Antibody Fv variants against a Streptomyces phage integrase domain

This site poses the problem of gripping a largely helical surface where charged and polar side chains surround only a few nonpolar ones. Any polar group that a binder buries gives up water and needs a partner in return. The target is a phage integrase central domain-containing protein from Streptomyces.

Target sequence: MKTFARKVDAEAERTKMESRLNDGSYRDPAAARVKFAEVAESWLAAQLRLKRSTRSRYRGVLDVHVIPKWGTTPLDRIHFEDIAEWLADLLSSEATGGRKLSPRSVRKAYVVLSRVLGYAVKARRLAANPAVGVPCRR

Starting Fv: VH: QVQLVQSGAEVKKPGASVKVSCKAFGYTFDEHIMHWVRQAPGQGLEWVGWIYPDDGETRYAQKFQGRVTMTRDTSISTAYMELSRLRSDDTAVYYCARLNHTLIRALDSWGQGTMVTVSS VL: DIQMTQSPSSVSASVGDRVTIACQASQYINYNLNWYQQRPGKAPQLLIYAADSLLSGVPSRFSGSGSGTDFTLTINSLQPEDFATYYCQQNKNVSFTFGGGTKLEIK

Structure prediction before any mutation:
């Protein structure tokens, strides 16, 4: 009786899922909600040949500059114009809690963001890298 | 596993300085930002700042800018917070807390706290 | 700075009750919101990160919801160990801020 009830419940869930697929609802909501932070961690873990100092530097750029803005954002919600606005904001004191970044530090944040998003494209989680062509001040 | 052990309670007079230590165990100290948070008796949590042990980069809450200094010694996996020109309203428990990357920068491990009492 | 406003500041409830605690950010923070529990005389402990992600080992009676500016912690079927102070905390910026706390007391 316990086993029978669980079997009926499992069959009901499969039928519901099959109905969504059949009516042209082909995008799984969970797959569309992959967050930037998860991809960033996978990207950094995949950097197996990095020296410890280089890996630690990327870790710092991610934690201090990139993930605060983008970490909980689904990949498909990261747009070219939002990236451009973010980079401009990093040069102002408001976005950094009263401490603006140098142009070099802003470029480091941009490069790391772009590399993570490029990795997401190679991993087939994005169709195109939204950071490509975004103006980044020297 | 992860454990943060702080230095003992301190009693100070107004105008003095205090330096609190936080020794880290069970993880790679250099790779995780260490935060400091204080709590006055009967009050809420107040963010003081953070240090990145790898390169020593710091960020302080504006309220503490000019009075707080955060440092670290990576050879003994220890972070430090020094607060100068102490006032009676600096009386609080001071916590260190580790930032966890896989929890999207949440503070997953906290020290036991260090009571700092500032009184004449 | 992003200011975090918690309400209510205190709640009296009985074992078995359902309690809801609200947290509001002064600006849009997406899902960058964590919840901590602090029992009397103890350090805070992380319960929920990224608004709705339950930390491993935290009982399923705890849940988080919300995004943008309005967030909620819900505790279903209160247990004696749940009487504590709860804090929300934003980590959208490099500078973190906490809510004022909500003290949950036994009725």
């Amino acid at each position: 009786m316990k086993t029978f009830a669980r079997k009926v419940d499992a069959e009901a869930e499969r039928t519901k899922m099959e109905s969504r697929l059949n009516d042209g609802s082909y995008r799984d909501p969970a797959a569309a909600r992959v967050k930037f932070a998860e991809v960033a961690e996978s990207w950094l873990a995949a950097q197996l040949r990095l020296k410890r100092s280089t890996r630690s530097r990327y870790r710092g750029v991610l934690d201090v500059h990139v993930i605060p803005k983008w970490g909980t954002t689904p990949l498909d919600r990261i747009h070219f114009e939002d990236i451009a606005e973010w980079l401009a904001d990093l040069l102002s004191s408001e976005a950094t809690g009263g401490r603006k970044l140098s142009p070099r530090s802003v470029r480091k944040a941009y490069v790391v963001l772009s590399r993570v998003l490029g990795y997401a494209v190679k991993a087939r989680r994005l169709a195109a890298n939204p950071a490509v062509g975004v103006p980044c001040r020297r | 596993q992860v454990q943060l052990v702080q230095s003992g309670a301190e009693v100070k007079k107004p105008g003095a300085s205090v330096k609190v230590s936080c020794k880290a165990f069970g993880y790679t100290f250099d790779e995780h930002i260490m935060h400091w948070v204080r709590q006055a008796p009967g009050q809420g949590l107040e963010w003081v700042g953070w240090i990145y042990p790898d390169d020593g980069e710091t960020r302080y809450a504006q309220k503490f800018q000019g009075r707080v200094t955060m440092t670290r010694d990576t050879s003994i996996s220890t972070a430090y917070m020094e607060l100068s020109r102490l006032r009676s309203d600096d009386t609080a428990v001071y916590y260190c807390a580790r930032l966890n990357h896989t929890l999207i920068r949440a503070l997953d491990s906290w020290g036991q706290g260090t009571m700092v009492t500032v009184s004449s | 700075d992003i200011q975090m406003t918690q309400s209510p500041s205190s709640v009296s409830a009985s074992v078995g009750d359902r309690v809801t605690i609200a947290c509001q950010a002064s600006q849009y923070i997406n899902y960058n919101l964590n919840w901590y529990q602090q029992r009397p005389g103890k350090a805070p402990q992380l319960l929920i990160y990224a608004a709705d992600s339950l930390l491993s080992g935290v009982p399923s009676r705890f849940s988080g919801s919300g995004s943008g500016t309005d967030f909620t912690l819900t505790i279903n079927s209160l247990q004696p160990e749940d009487f504590a102070t709860y804090y929300c905390q934003q980590n959208k910026n490099v500078s973190f801020t906490f809510g004022g706390g909500t003290k949950l007391e036994i009725k």

All structures and binding effects here are model predictions, and experiments might show otherwise. Binder residues are marked HC (heavy chain) or LC (light chain), and unmarked residues belong to the target. Numbering runs sequentially along each chain, not by an antibody scheme. Each candidate is built on the best design so far and compared with it, beginning with the starting Fv, which has no reliable placement on the target.

1. For LC Asn93 to Gly, the predicted outcome is a gain of affinity. The Fv now settles into a defined position, with this CDR-L3 glycine just grazing Pro68. So light a contact explains little, but removing a polar side chain may let the loop approach the helix. The swap is kept.

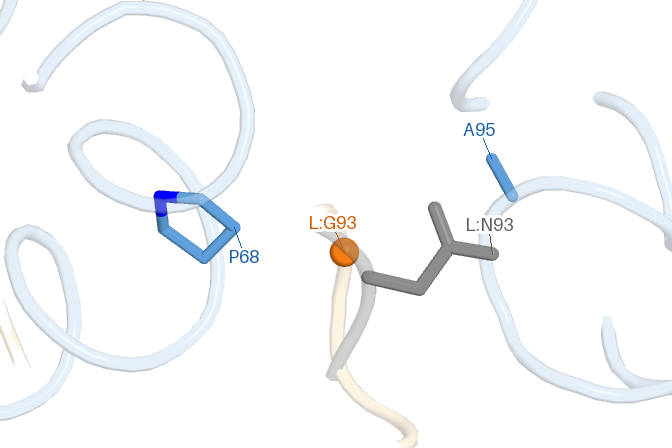
LC Asn93 to Gly near Pro68 and Ala95, with the old side chain gray, the new one orange and target residues blue. Each close-up shows one of several predicted models, with close polar atoms joined by dashes; the text goes by what most predictions agree on, which may be fewer bonds.

2. The LC Gly93 to Lys swap is predicted to hurt binding badly. Where glycine brushed Pro68, lysine leaves the Fv without a reliable placement. A positive charge may be unwelcome so near Lys69, and glycine stays.

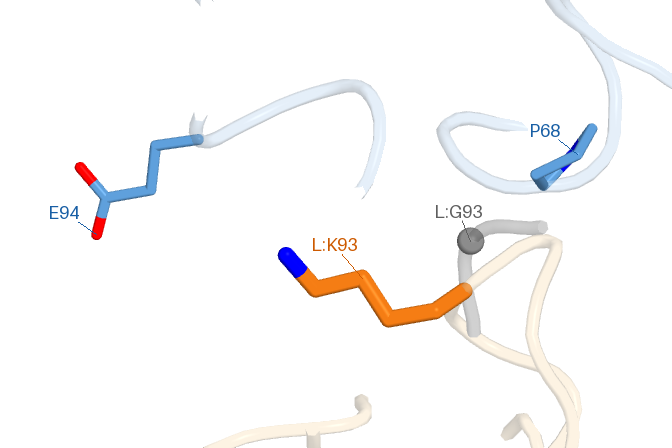
LC Gly93 to Lys, with the target's Pro68 and Glu94.

3. Under HC His101 to Asp, the interface is expected to become much weaker. This CDR-H3 histidine rests against Glu41 and Arg59, whereas the variant has no clear binding mode. Aspartate probably offers less packing surface and repels Glu41, so histidine stays.

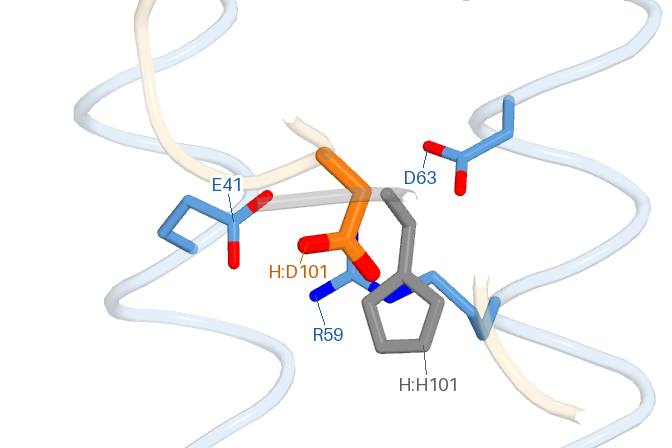
HC His101 to Asp, with the target's Glu41, Arg59 and Asp63.

4. HC Glu31 to Asp is computed to be strongly unfavorable for binding. The CDR-H1 glutamate only skims Ser56, Arg59 and Asp63, yet shortening it by one methylene leaves the complex ill defined. These faint contacts do not explain so large a loss. Glutamate is retained.

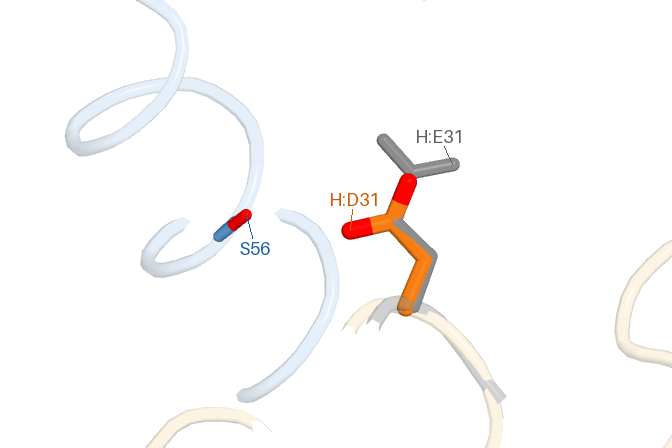
HC Glu31 to Asp near Ser56, with the variant laid onto the earlier design's pose.

5. With HC Thr102 to Ala, HC Ile104 to Val and LC Tyr31 to Phe, the modelled complex is far less tight than that of the best design so far. Beforehand, HC Thr102 grazes Glu41, HC Ile104 lies against Ala37, Gly71 and Thr72, and LC Tyr31 leans on Thr72. Each swap trims a side chain, and the variant cannot be placed with confidence. Lost surface is a plausible cause, but no single swap can be blamed, and none is kept.

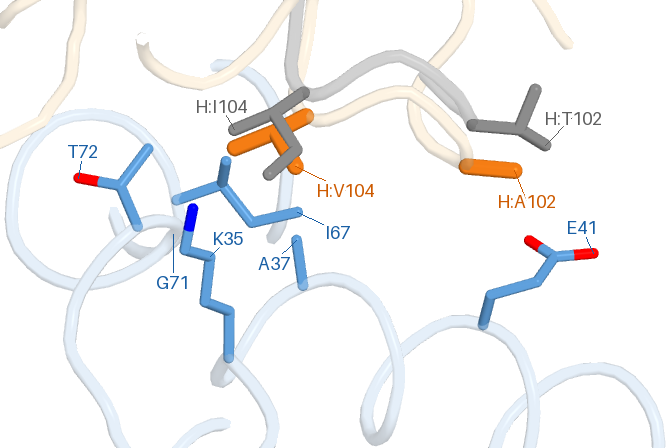
HC Ile104 to Val and HC Thr102 to Ala, with target residues including Ala37, Glu41, Gly71 and Thr72.

6. HC Asp30 to Thr, HC Ile104 to Leu and HC Ala106 to Gly together give a poorer predicted binder, of uncertain placement. Threonine cannot replace the salt bridge from HC Asp30 to Arg52, and leucine changes the shape presented to Ala37, Gly71 and Thr72. HC Ala106 has no lasting target contact, though glycine could loosen CDR-H3. Any of these may contribute, and all are dropped.

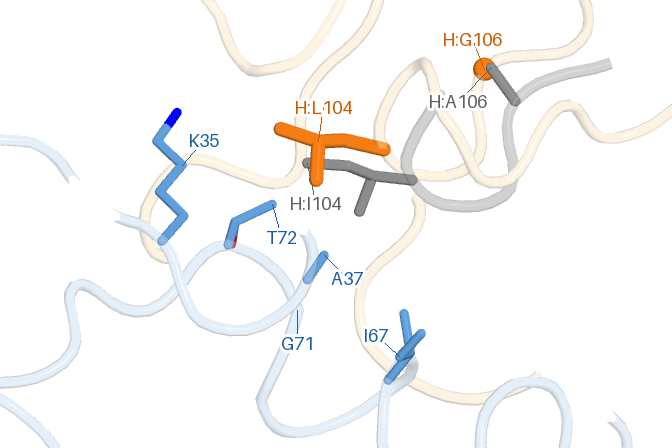
HC Ile104 to Leu and HC Ala106 to Gly, with target residues including Ala37, Gly71 and Thr72.

7. For LC Asn30 to Tyr, the prediction is a large loss of affinity. The CDR-L1 asparagine hydrogen-bonds to Thr73, while tyrosine yields no convincing complex. Its ring probably holds the hydroxyl too far out to replace the compact amide. Asparagine stays.

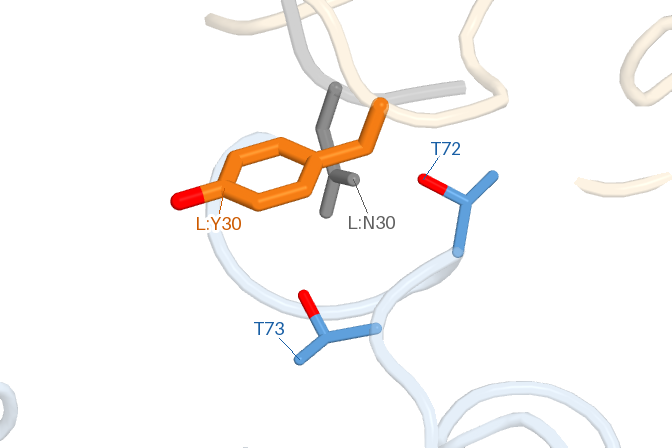
LC Asn30 to Tyr, with the target's Thr72 and Thr73.

8. The LC Lys92 to Tyr swap is predicted to help binding. Lysine makes only glancing contact with Pro68, whereas tyrosine both lies against Lys69 and hydrogen-bonds to it. An aromatic ring suits the long aliphatic stem of a lysine, and removing a like charge may also help. The swap is carried forward.

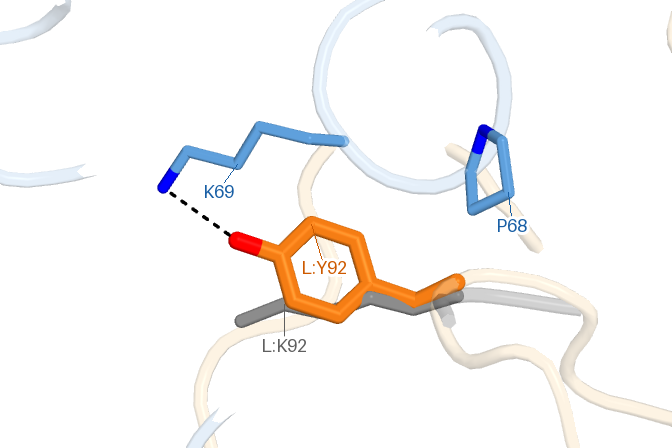
LC Lys92 to Tyr, with the target's Pro68 and Lys69.

9. Under LC Val94 to Asn, the modelled interface becomes stronger. The CDR-L3 valine makes nonpolar contact with Val64, and asparagine instead hydrogen-bonds to that residue's backbone. Satisfying a main-chain polar group seems to be worth more here than a small hydrophobic contact. This becomes the best design so far.

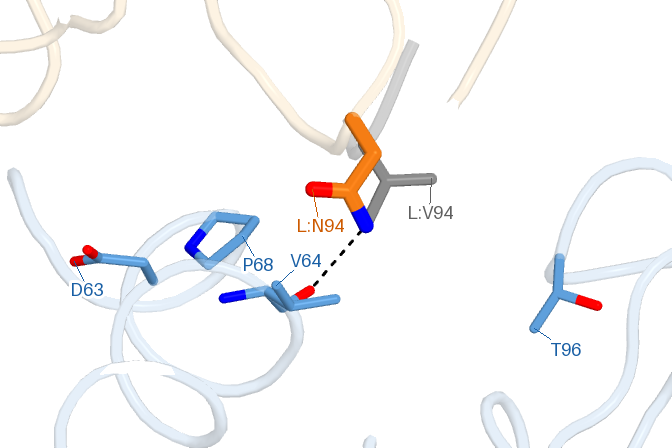
LC Val94 to Asn, with the target's Asp63, Val64, Pro68 and Thr96.

10. Combining HC Trp50 to Ser, LC Ala50 to Gly and LC Gly93 to Asn is predicted to be highly unfavorable. In the best design so far, HC Trp50 covers Val64, LC Ala50 brushes Lys35 and Thr72, and LC Gly93 now shares a backbone-to-backbone hydrogen bond with Pro68. The variant has no dependable placement. Losing the indole and restoring the starting asparagine are both suspects, but the effects cannot be separated. All three swaps are discarded.

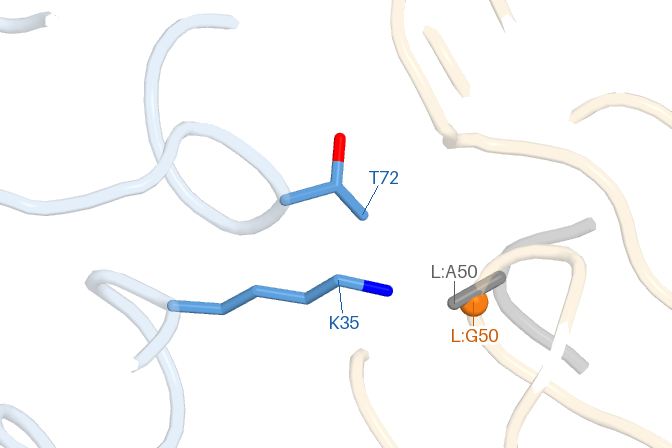
LC Ala50 to Gly, with the target's Lys35 and Thr72.

11. The HC Trp50 to Tyr variant is expected to bind far less tightly. Tryptophan in CDR-H2 sits against Val64, which tyrosine scarcely reaches. Aromatic character alone appears insufficient without the breadth of the indole, and tryptophan stays.

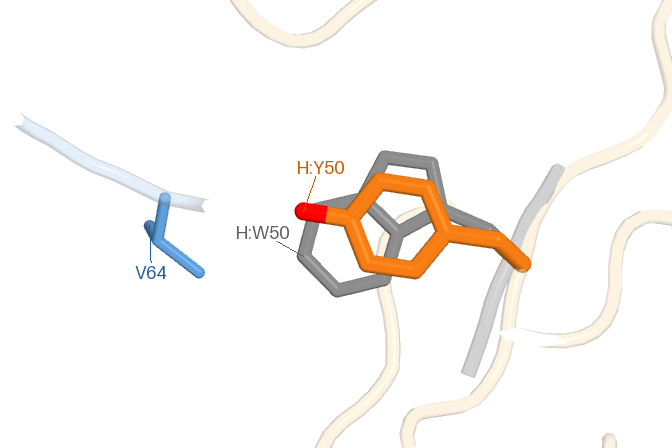
HC Trp50 to Tyr, with the target's Val64.

12. LC Asn30 to Ser makes a poorer predicted binder than the best design so far. Serine still forms a hydrogen bond, but to Thr72 instead of Thr73. Together with the tyrosine result, this suggests that asparagine's particular reach matters, and it is retained.

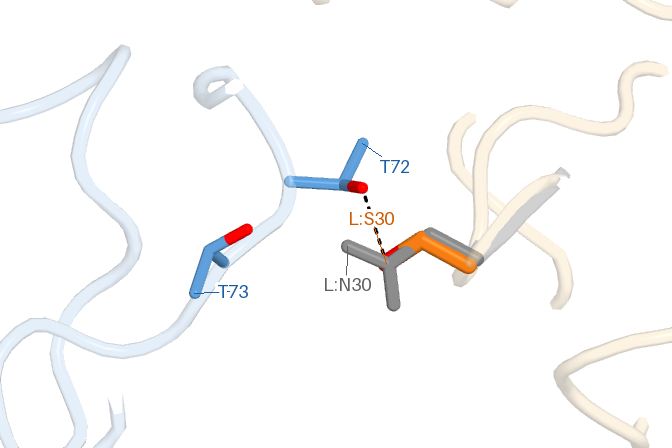
LC Asn30 to Ser, with the target's Thr72 and Thr73.

13. For HC Leu99 to Phe, the computed outcome is a large loss of affinity. Leucine, at the base of CDR-H3, hardly meets Asp63, so direct contact does not explain why the variant's placement becomes uncertain. A rigid ring may disturb the loop's own packing. The swap is dropped.

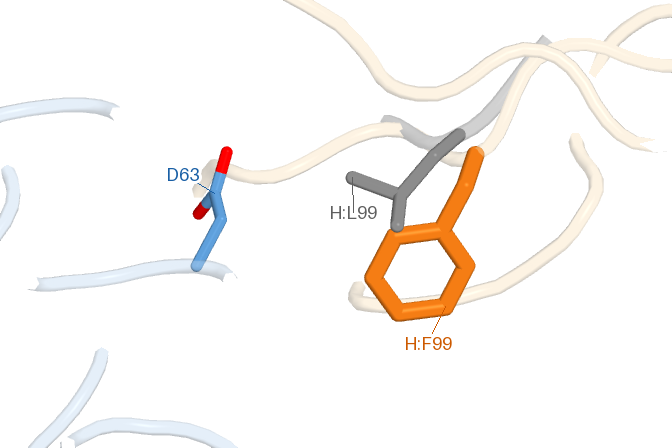
HC Leu99 to Phe near Asp63, with the variant laid onto the earlier design's pose.

14. The HC Arg105 to Lys swap is predicted to hurt binding severely. This CDR-H3 arginine hydrogen-bonds to the Asp63 backbone and stretches across Ile67 and Pro68. Lysine keeps the charge but gives no well-defined complex, which points to the shape and bonding of the flat guanidinium group. Arginine stays.

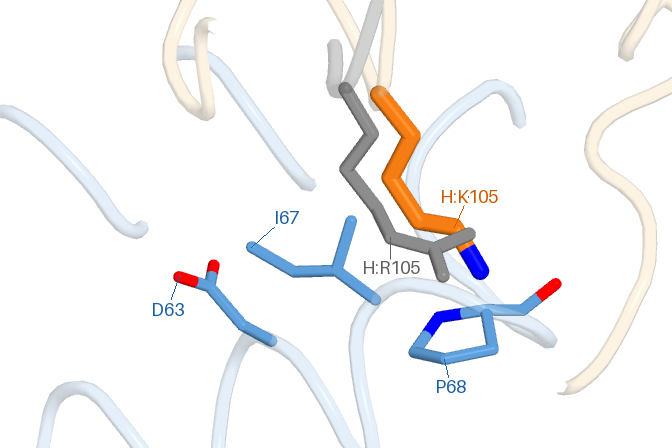
HC Arg105 to Lys near Asp63, Ile67 and Pro68, with the variant laid onto the earlier design's pose.

15. Under HC Leu99 to Gln, HC Ile104 to Phe and LC Gly93 to Leu, the interface is expected to become stronger. HC Gln99 gives up the faint touch on Asp63 and finds no lasting target partner. HC Phe104 keeps Ala37, Gly71 and Thr72 and extends to Lys35 and Glu38. LC Leu93 preserves the backbone bond to Pro68 while adding packing against Lys69 and Thr96, so size alone is unlikely to explain the results with asparagine and lysine there. Elsewhere, HC Ile33 gains contact with Asp63 and LC Asn94 with Pro68, while a backbone hydrogen bond between LC Tyr31 and Thr72 disappears. Broader packing plausibly accounts for the gain, though no swap is tested alone. All three are kept.

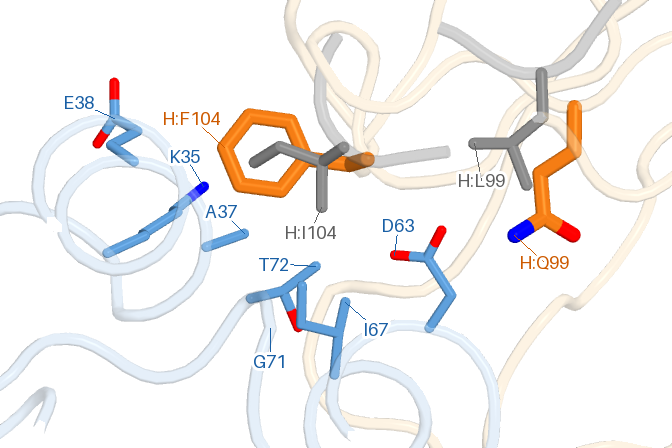
HC Ile104 to Phe and HC Leu99 to Gln, with target residues including Lys35, Ala37, Glu38, Asp63 and Thr72.

16. The combination of HC Asn100 to Gly, HC Phe104 to Leu and LC Tyr92 to Lys is computed to be very unfavorable. HC Leu104 holds none of the ring's contacts, and LC Lys92 trades the grip on Lys69 for a brush with Pro68. HC Gly100 just reaches Asp63, where asparagine had no stable contact. The Fv shifts, so that HC Asp30 forms a salt bridge with Arg52 and HC Glu31 and HC Asp54 meet Ser56, while LC Asn30 loses its bond to Thr73 and LC Asn32 lets go of Thr72. The new contacts apparently cannot offset these combined losses, and no swap is kept.

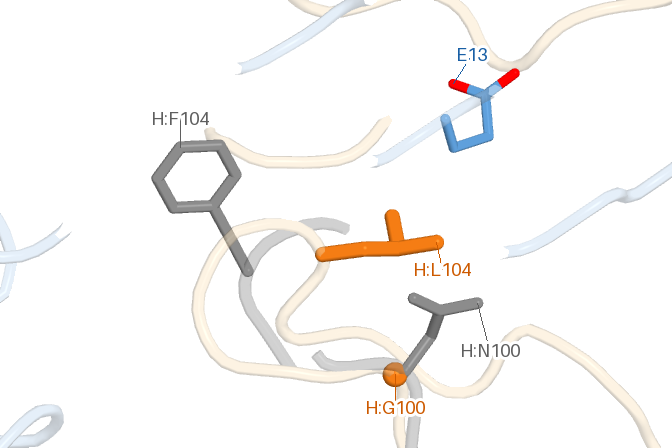
HC Phe104 to Leu and HC Asn100 to Gly, with the target's Glu13 and the old binder laid onto the new pose.

17. The HC Arg105 to Thr variant is predicted to bind much less tightly. Arginine spans Ile67 and Pro68, but threonine reaches only Ile67. The Fv shifts, pairing HC Asp30 with Arg52, and LC Asn32 exchanges its packing against Thr72 for a hydrogen bond to the Pro68 backbone. Taken with the lysine result, this suggests that both arginine's length and its head group matter. Arginine stays.

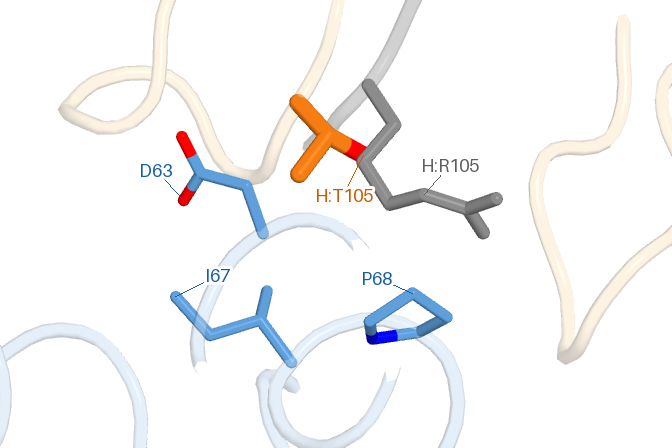
HC Arg105 to Thr, with the target's Asp63, Ile67 and Pro68.

The best design overall is candidate 15, which has a confidently modelled interface and is predicted to bind far better than the start. It carries HC Gln99, HC Phe104, LC Tyr92, LC Leu93 and LC Asn94.

Final Fv: VH: QVQLVQSGAEVKKPGASVKVSCKAFGYTFDEHIMHWVRQAPGQGLEWVGWIYPDDGETRYAQKFQGRVTMTRDTSISTAYMELSRLRSDDTAVYYCARQNHTLFRALDSWGQGTMVTVSS VL: DIQMTQSPSSVSASVGDRVTIACQASQYINYNLNWYQQRPGKAPQLLIYAADSLLSGVPSRFSGSGSGTDFTLTINSLQPEDFATYYCQQNYLNSFTFGGGTKLEIK

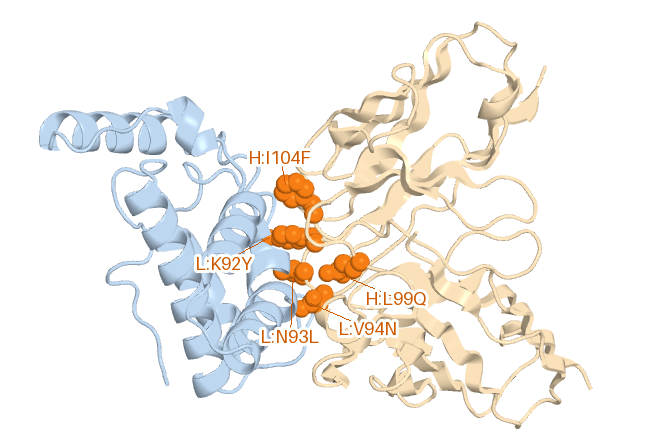
The final complex, with the target pale blue, the binder pale orange and side chains that differ from the start as orange spheres.

The predictions favor a binder that covers the target's small nonpolar patches with large side chains: tryptophan at HC 50 on Val64, arginine at HC 105 across Ile67 and Pro68, and phenylalanine at HC 104 around Ala37 and Gly71. In CDR-L3 they favor tyrosine at LC 92 against Lys69, leucine at LC 93 with its backbone bonded to Pro68, and asparagine at LC 94 for the Val64 backbone. Support for HC Phe104 and LC Leu93 comes only from combined swaps.

Around this center, they favor asparagine at LC 30 for Thr73, histidine at HC 101 against Arg59 and, for unclear reasons, glutamate at HC 31. The final model also has hydrogen bonds from LC Asn32 to Thr72, HC Tyr52 to the Gly60 backbone and HC Asp54 to Ser56. HC Glu57 forms a salt bridge with Arg99, although the like charge of HC Arg59 lies close by. None of these five binder positions is tested.

The predictions argue against lysine at LC 92 or LC 93, asparagine at LC 93, aspartate at HC 101, phenylalanine at HC 99 and shrinking the main packing residues. Even conservative swaps deserve caution, since keeping the charge or the aromatic character while changing the shape can cost much of the predicted affinity.